The target is oxidized purine nucleoside triphosphate hydrolase.

Target sequence: MFTSRIYTLVFVMKPQQILLGMKKRGFGAGKWNGFGGKVEDGETIEEGAKRELLEESGLIVDTLQKIGKITFEFVGNTELMDVHIFYADSFHGTPKESDEMCPQWFQLKQIPFRDMWPDDSYWFPLMLQKKEFHGYFKFQGQDIILSYTLNEVEIV

Starting minibinder sequence: RRPLTTKELTAIADQLIADFDKTGELLITEEIKELTDDETIFVMAVIAIAGKGELYDKFEKAFNQ

Backbone model:
Amino acid sequence: MFTSRIYTLVFVMKPQQILLGMKKRGFGAGKWNGFGGKVEDGETIEEGAKRELLEESGLIVDTLQKIGKITFEFVGNTELMDVHIFYADSFHGTPKESDEMCPQWFQLKQIPFRDMWPDDSYWFPLMLQKKEFHGYFKFQGQDIILSYTLNEVEIV
Amino acid sequence: RRPLTTKELTAIADQLIADFDKTGELLITEEIKELTDDETIFVMAVIAIAGKGELYDKFEKAFNQ
């Protein structure tokens, strides 16, 4: 029987650019991603998202926009990852490398999909058009999608 | 001009893939040159999903000029 754990994922944007971080170690090392992590006891999902963004990138945001929710199943693991996805189009500070992430701005036409989690190619077009979505992706390891669903929604 | 639909963009990406499979070349048409940023991102995503890494790299470089 599956359990689930809540994670956050934040993408910071400028006009024509998106901030991604190269994950230096641990789960997903070697891939570009947004900033986030586990939601801790005693904080809201949005509070966790802001905290992780600050810890991993040095950026402070006042407002996060909910844009999606994706559940990840990994074959052989009964704990689902329930990932709440946000974007921010205003922020304070300059991106700063941390122990976990090396941030870099990418032009939208240069998003490095080949060096990202493979599900990103399916939903980034939705997020970048500010369309809200729900998804479920079943993985074998970190590189193979066995099955998925993905739908635009009215309420994240 | 009006934004292209998802169906139209998928067809563009599929044609790029088919042309590349046949010729080994990225064939850039006027339609492709006129893609907006959002449309280009979608076409790149379709190429990536199809597992066409060499084509993806060529497409990305063509739009960095």

However plausible they look, the structures and binding effects described here are computed, not measured.

## Trial 1: I41K + D57E

What happens when the binder takes I41K + D57E, in helices 3 and 4? Predicted binding is weaker, and the starting design stays. Neither design can be placed reliably on the target, so contacts cannot explain the difference.

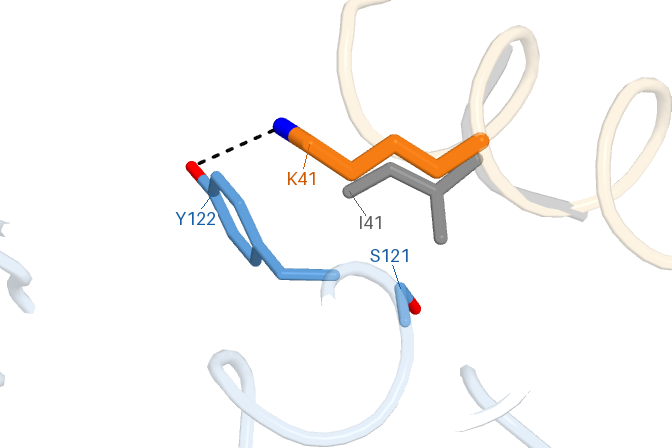
I41K near target S121 and Y122, with the old binder laid onto the new pose, the old side chain gray, the new one orange and target residues blue. These views use one predicted model apiece and draw its polar contacts as dashes; a bond that most other predictions lack is treated as absent in the text.

## Trial 2: D38I

Does it help to trade a charge in helix 3 for a hydrocarbon, with D38I? Computed binding goes up, making this the best design so far. The binder now has a well-defined placement, with its I38 against target L128 and Q129. The aspartate's contacts are unknown, but isoleucine is probably a better neighbor for leucine than a carboxylate that needs water. D38I is carried forward.

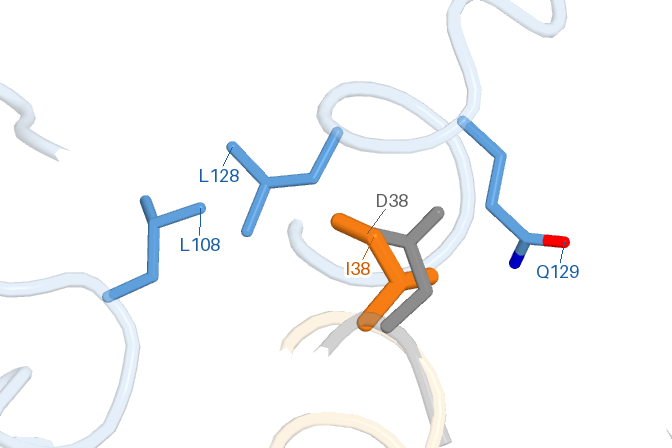
D38I beside target L108, L128 and Q129.

## Trial 3: I49F

Would an aromatic ring serve further along helix 3, through I49F? The substitution is predicted to be deleterious. Binder I49 rests against target S121 and Y122, and with phenylalanine the binding mode becomes uncertain. Both side chains are hydrophobic, which suggests that size or shape matters here.

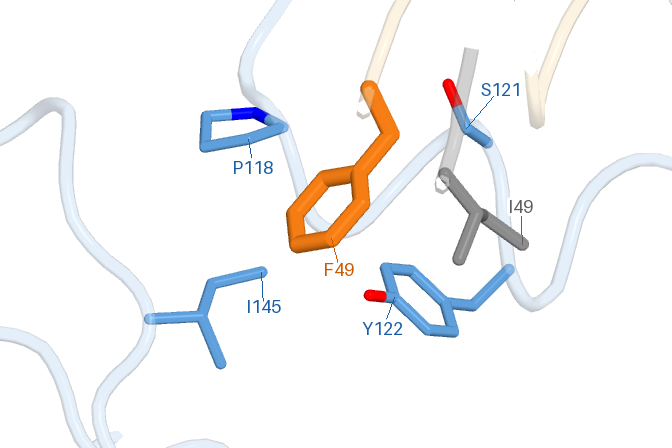
I49F with target P118, S121, Y122 and I145.

## Trial 4: I49R + N64L

What about I49R + N64L, which adds a charge and removes an amide? The pair is inferior by the score. It replaces the isoleucine lying against target S121 and Y122, along with a helix 4 asparagine that hydrogen-bonds to target Q110. Leucine's side chain cannot make that bond, but no dependable complex emerges, and either substitution could be responsible.

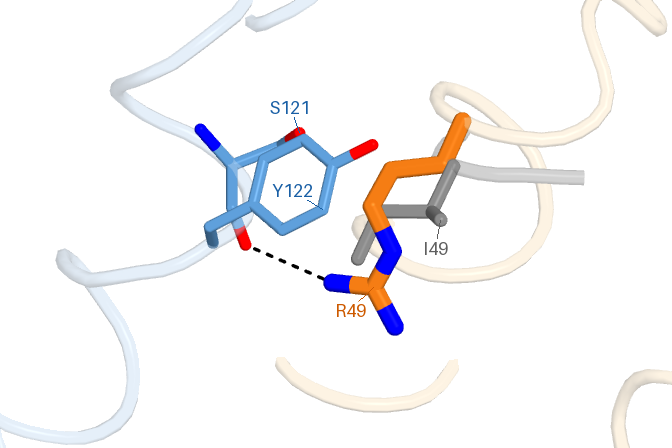
I49R next to target S121 and Y122.

## Trial 5: D37N + I38Q

Can two amides, D37N + I38Q, serve early in helix 3? Computed binding drops sharply. In the best design so far, D37 forms a salt bridge with target K109, while I38 meets target L128 and Q129. The variant has no clear placement. Removing the negative charge and making the hydrophobic contact polar may both contribute.

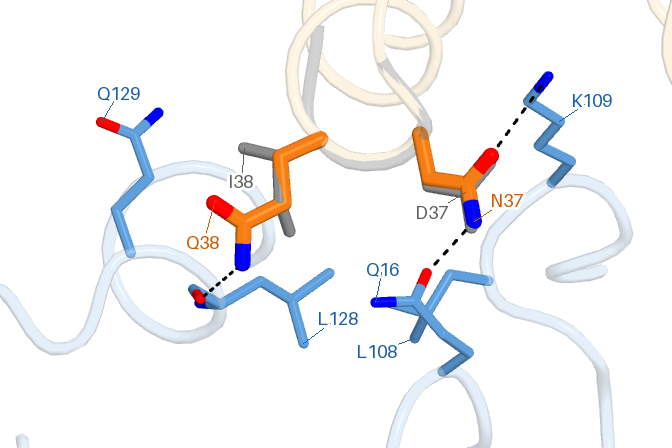
D37N + I38Q among target Q16, L108, K109, L128 and Q129.

## Trial 6: F42E + I49F

How does phenylalanine at binder position 49 fare in the pair F42E + I49F? Predicted binding is far weaker, and the interface is no longer well defined. I49F alone costs less, so F42E appears to add harm. Binder F42 lies against target P125, whose nonpolar ring offers nothing to offset a glutamate's charge.

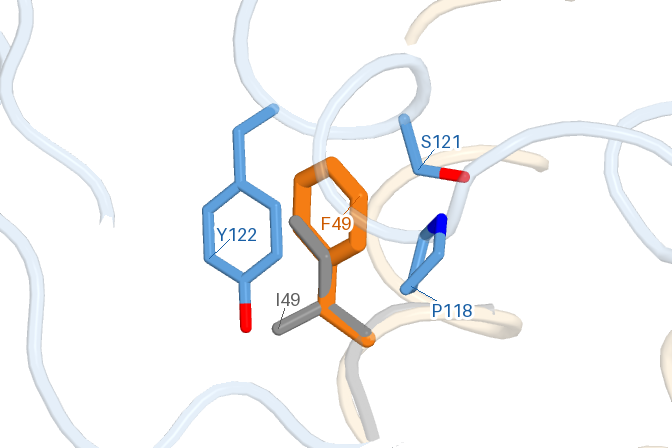
I49F near target P118, S121 and Y122, with the variant laid onto the earlier design's pose.

## Trial 7: I49E + N64H

Does the target accept an acid and an imidazole, I49E + N64H? By the model, this variant is much less likely to bind. Its contacts cannot be assigned. Glutamate may be a poor replacement for isoleucine against target S121 and Y122, and histidine may miss the asparagine's hydrogen bond to target Q110, but the effects are not separated.

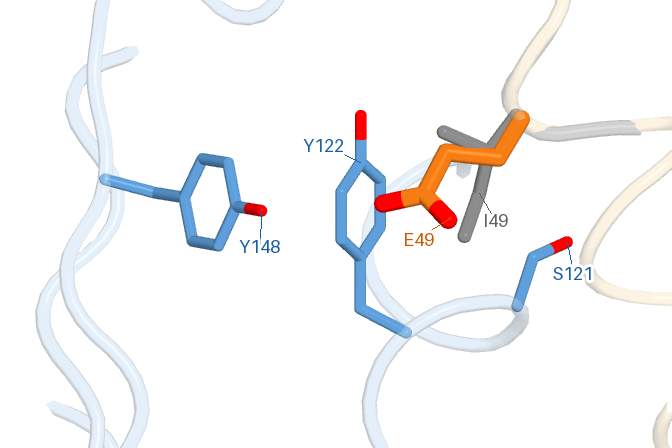
I49E near target S121, Y122 and Y148, with the variant overlaid on the earlier design's pose.

## Trial 8: L35D + I49Y

What if a binder loop changes along with helix 3, in L35D + I49Y? Computed binding goes down steeply, with no trustworthy docking. Tyrosine may fit poorly where isoleucine meets target S121 and Y122, as phenylalanine seems to. Binder L35 has no consistent contact with the target, so the contacts do not explain any added cost from L35D.

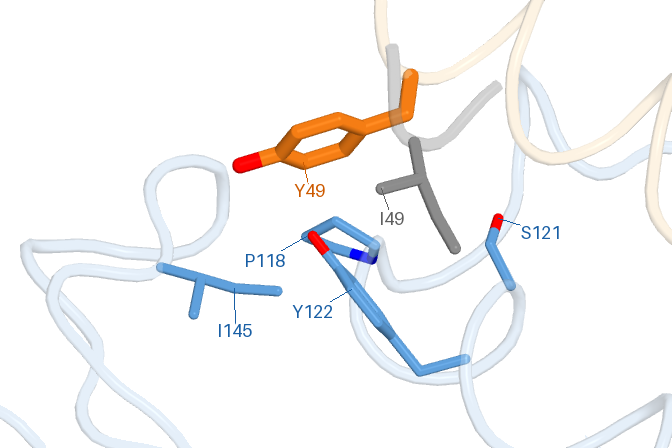
I49Y with target P118, S121, Y122 and I145.

## Trial 9: D37Q + G53D

Can a negative charge move from helix 3 to helix 4, through D37Q + G53D? The pair is predicted to be strongly deleterious, and the binder's position becomes uncertain. Glutamine cannot keep the salt bridge to target K109. Binder G53 hydrogen-bonds through its backbone to target R114, a close approach that an added side chain might disturb.

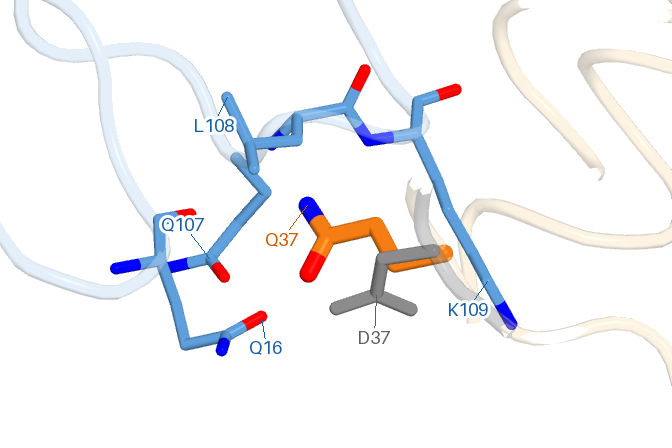
D37Q near target Q16, Q107, L108 and K109, with the variant laid onto the earlier design's pose.

## Trial 10: I41W + N64W

What do two tryptophans, I41W + N64W, bring? The result is far inferior by the score. Binder I41 sits in a hydrophobic cluster of target L108, F113 and L128, while binder N64 bonds to target Q110. Crowding the cluster or losing that bond could account for the outcome, though no reliable structure shows which.

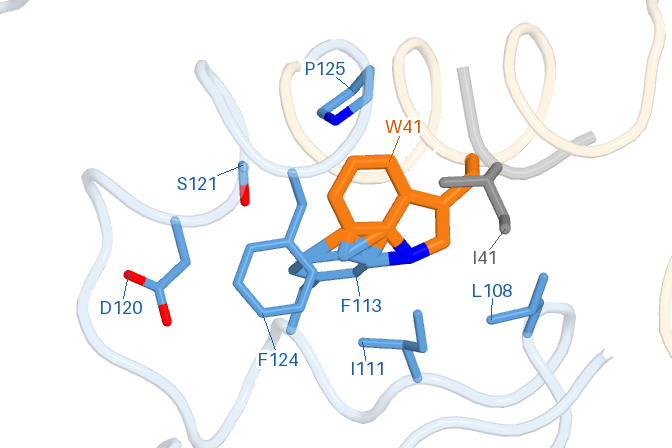
I41W amid target residues including L108, I111, F113 and F124.

## Trial 11: I49L + E60D

Do conservative substitutions such as I49L + E60D register at all? They do: predicted binding is weaker, and the placement is doubtful. Leucine moves the branch point of the side chain facing target S121 and Y122. Aspartate shortens a glutamate that only grazes target Q110 and I111. Since both keep their chemical class, geometry is the likelier cause.

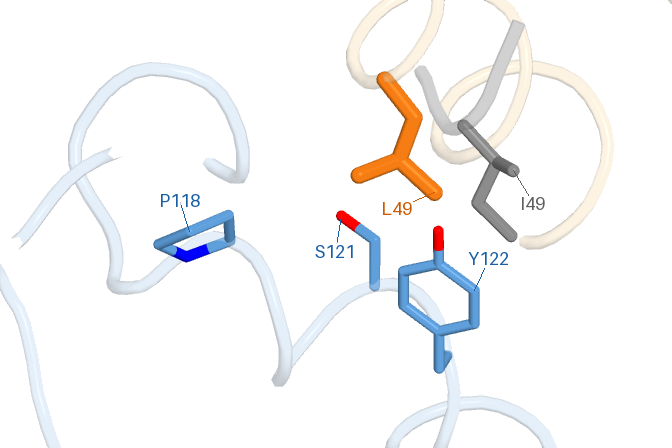
I49L beside target P118, S121 and Y122.

## Trial 12: I41L + D57T

And what of leucine at binder position 41, as part of I41L + D57T? Computed binding falls a long way, leaving no settled complex. Threonine gives up the salt bridge between binder D57 and target R114, while leucine presents a different shape to target L108, F113 and L128. Neither can be blamed alone.

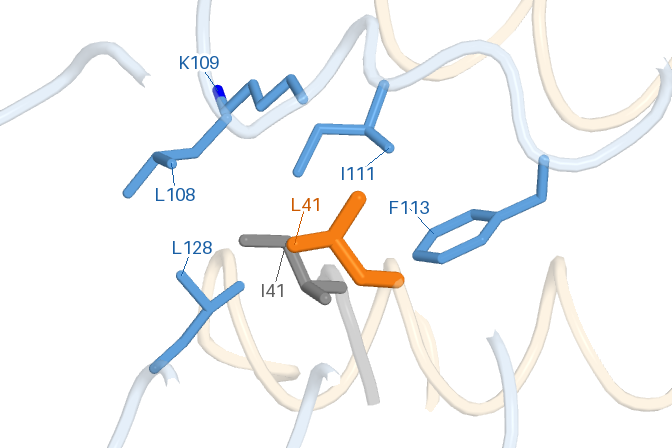
I41L with target L108, K109, I111, F113 and L128.

## Trial 13: I38Q + A45E

How does a more polar helix 3 perform, with I38Q + A45E? The model makes binding much less likely and finds no convincing arrangement. Binder A45 tucks against target S121 and P125, where glutamate would plausibly be cramped and short of water. I38Q also replaces the hydrocarbon against target L128 and Q129.

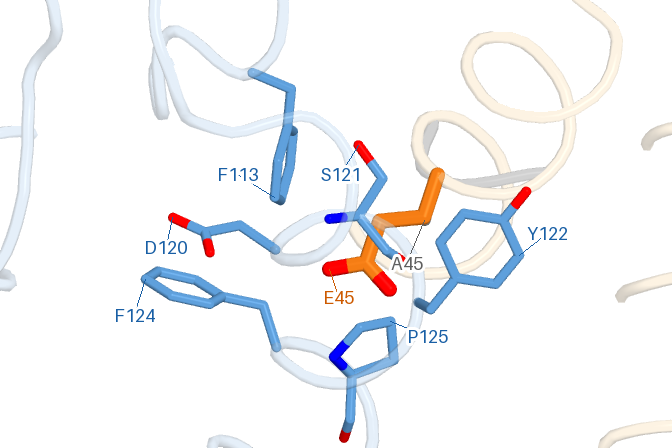
A45E near target F113, S121 and P125, with the variant overlaid on the earlier design's pose.

## Trial 14: I41V + E60Q

What follows from trimming one side chain and neutralizing another, with I41V + E60Q? Predicted binding is far stronger, and both substitutions join D38I in the best design so far.

Binder V41 keeps the isoleucine's contacts with target L108, F113 and L128, and adds I111. Where binder E60 only brushes the target, Q60 hydrogen-bonds to the backbone of target K109, Q110 and I111. It also rests against Q110 and bonds to it through its own backbone. Binder M44 and A45 gain contact with target F113, although binder G53 loses its bond to target R114.

Unlike a carboxylate, an amide can both donate and accept hydrogen bonds, which suits an exposed loop backbone. The smaller valine may let helix 3 settle closer. The credit belongs to the pair, since neither is tested alone.

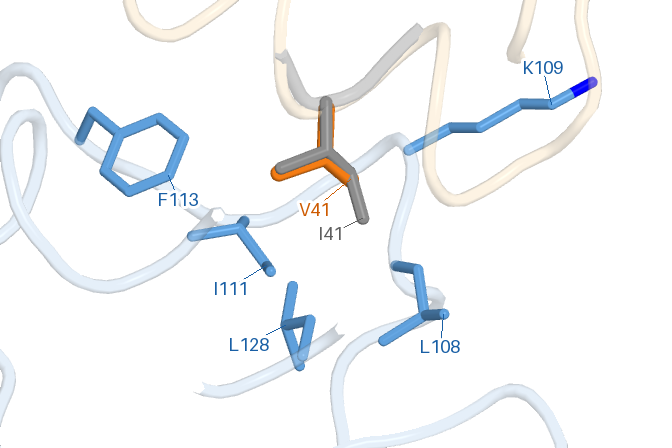
I41V among target L108, K109, I111, F113 and L128.

## Trial 15: F42T + F63M

What is the effect of removing two aromatic rings, with F42T + F63M? The pair is predicted to be beneficial and is carried forward. Binder F42 leans on target P125, whereas T42 just skims P125 and Q129. Binder F63 lies against target K109, whereas M63 reaches it with a backbone hydrogen bond.

Binder N64 now also touches K109 and bonds to its backbone, while binder Q60 loses the bond from its own backbone to target Q110. Helix 4 may sit better along the target loop, but each substitution's share is unknown.

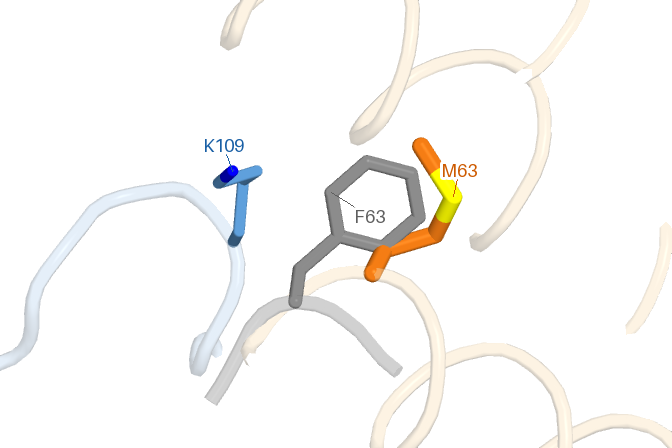
F63M beside target K109.

## Trial 16: M44V + A45N

Does the middle of helix 3 benefit from M44V + A45N? Computed binding goes down by a wide margin, and neither substitution is kept. Binder M44 spans target K109 and F113, but valine scarcely reaches F113. Binder N45 retains the alanine's contacts with target F113, S121 and P125, and adds a hydrogen bond to S121.

Elsewhere, binder V41 loses contact with target I111, and binder Y56 and Q60 lose their bonds to the backbone of target I111 and Q110, respectively. The new hydrogen bond apparently cannot make up for a looser fit around it.

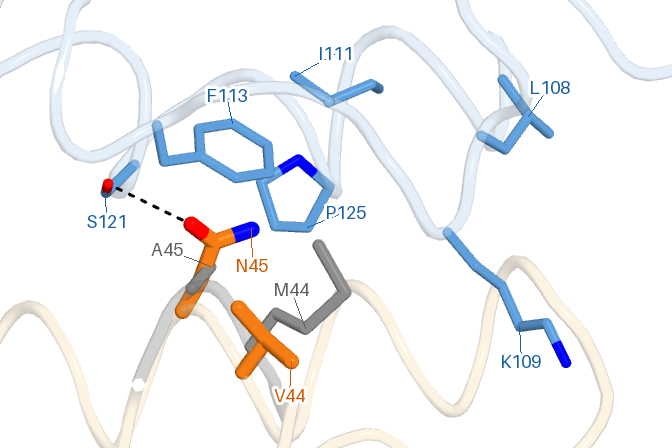
M44V + A45N with target L108, K109, I111, F113, S121 and P125.

## What the predictions favor

The best design overall comes from trial 15 and carries D38I + I41V + F42T + E60Q + F63M. Its interface is confidently modelled, and its predicted binding is far stronger than that of the starting design.

Final sequence: RRPLTTKELTAIADQLIADFDKTGELLITEEIKELTDIETVTVMAVIAIAGKGELYDKFQKAMNQ

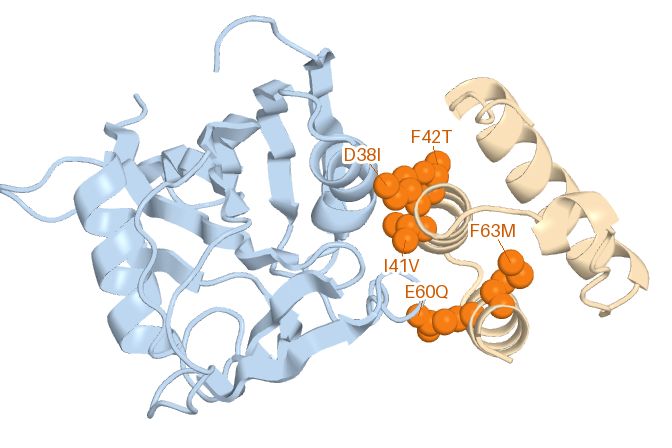
The whole final complex, with the target pale blue, the binder pale orange and side chains that differ from the start as orange spheres.

On binder helix 3, the predictions favor a closely fitted nonpolar face. That means isoleucine at 38 by target Q129, valine at 41 among target L108, I111, F113 and L128, and methionine at 44 across target K109 and F113. A small alanine at 45 suits target S121 and P125, and isoleucine at 49 suits target S121 and Y122.

On helix 4, they favor side chains that hydrogen-bond to the backbone of the target loop from K109 to F113: tyrosine at 56 and amides at 60 and 64. Binder aspartates at 37 and 57 flank these contacts, pairing with target K109 and R114. Aromatic rings are dispensable at binder positions 42 and 63, at least when replaced together.

The warnings come mostly from paired substitutions and are less certain for any one position. In the binder, the predictions disfavor replacing I49, removing either salt-bridging aspartate, putting acids at 42 or 45, making 38 polar, shortening M44, or placing lysine, leucine or tryptophan at 41.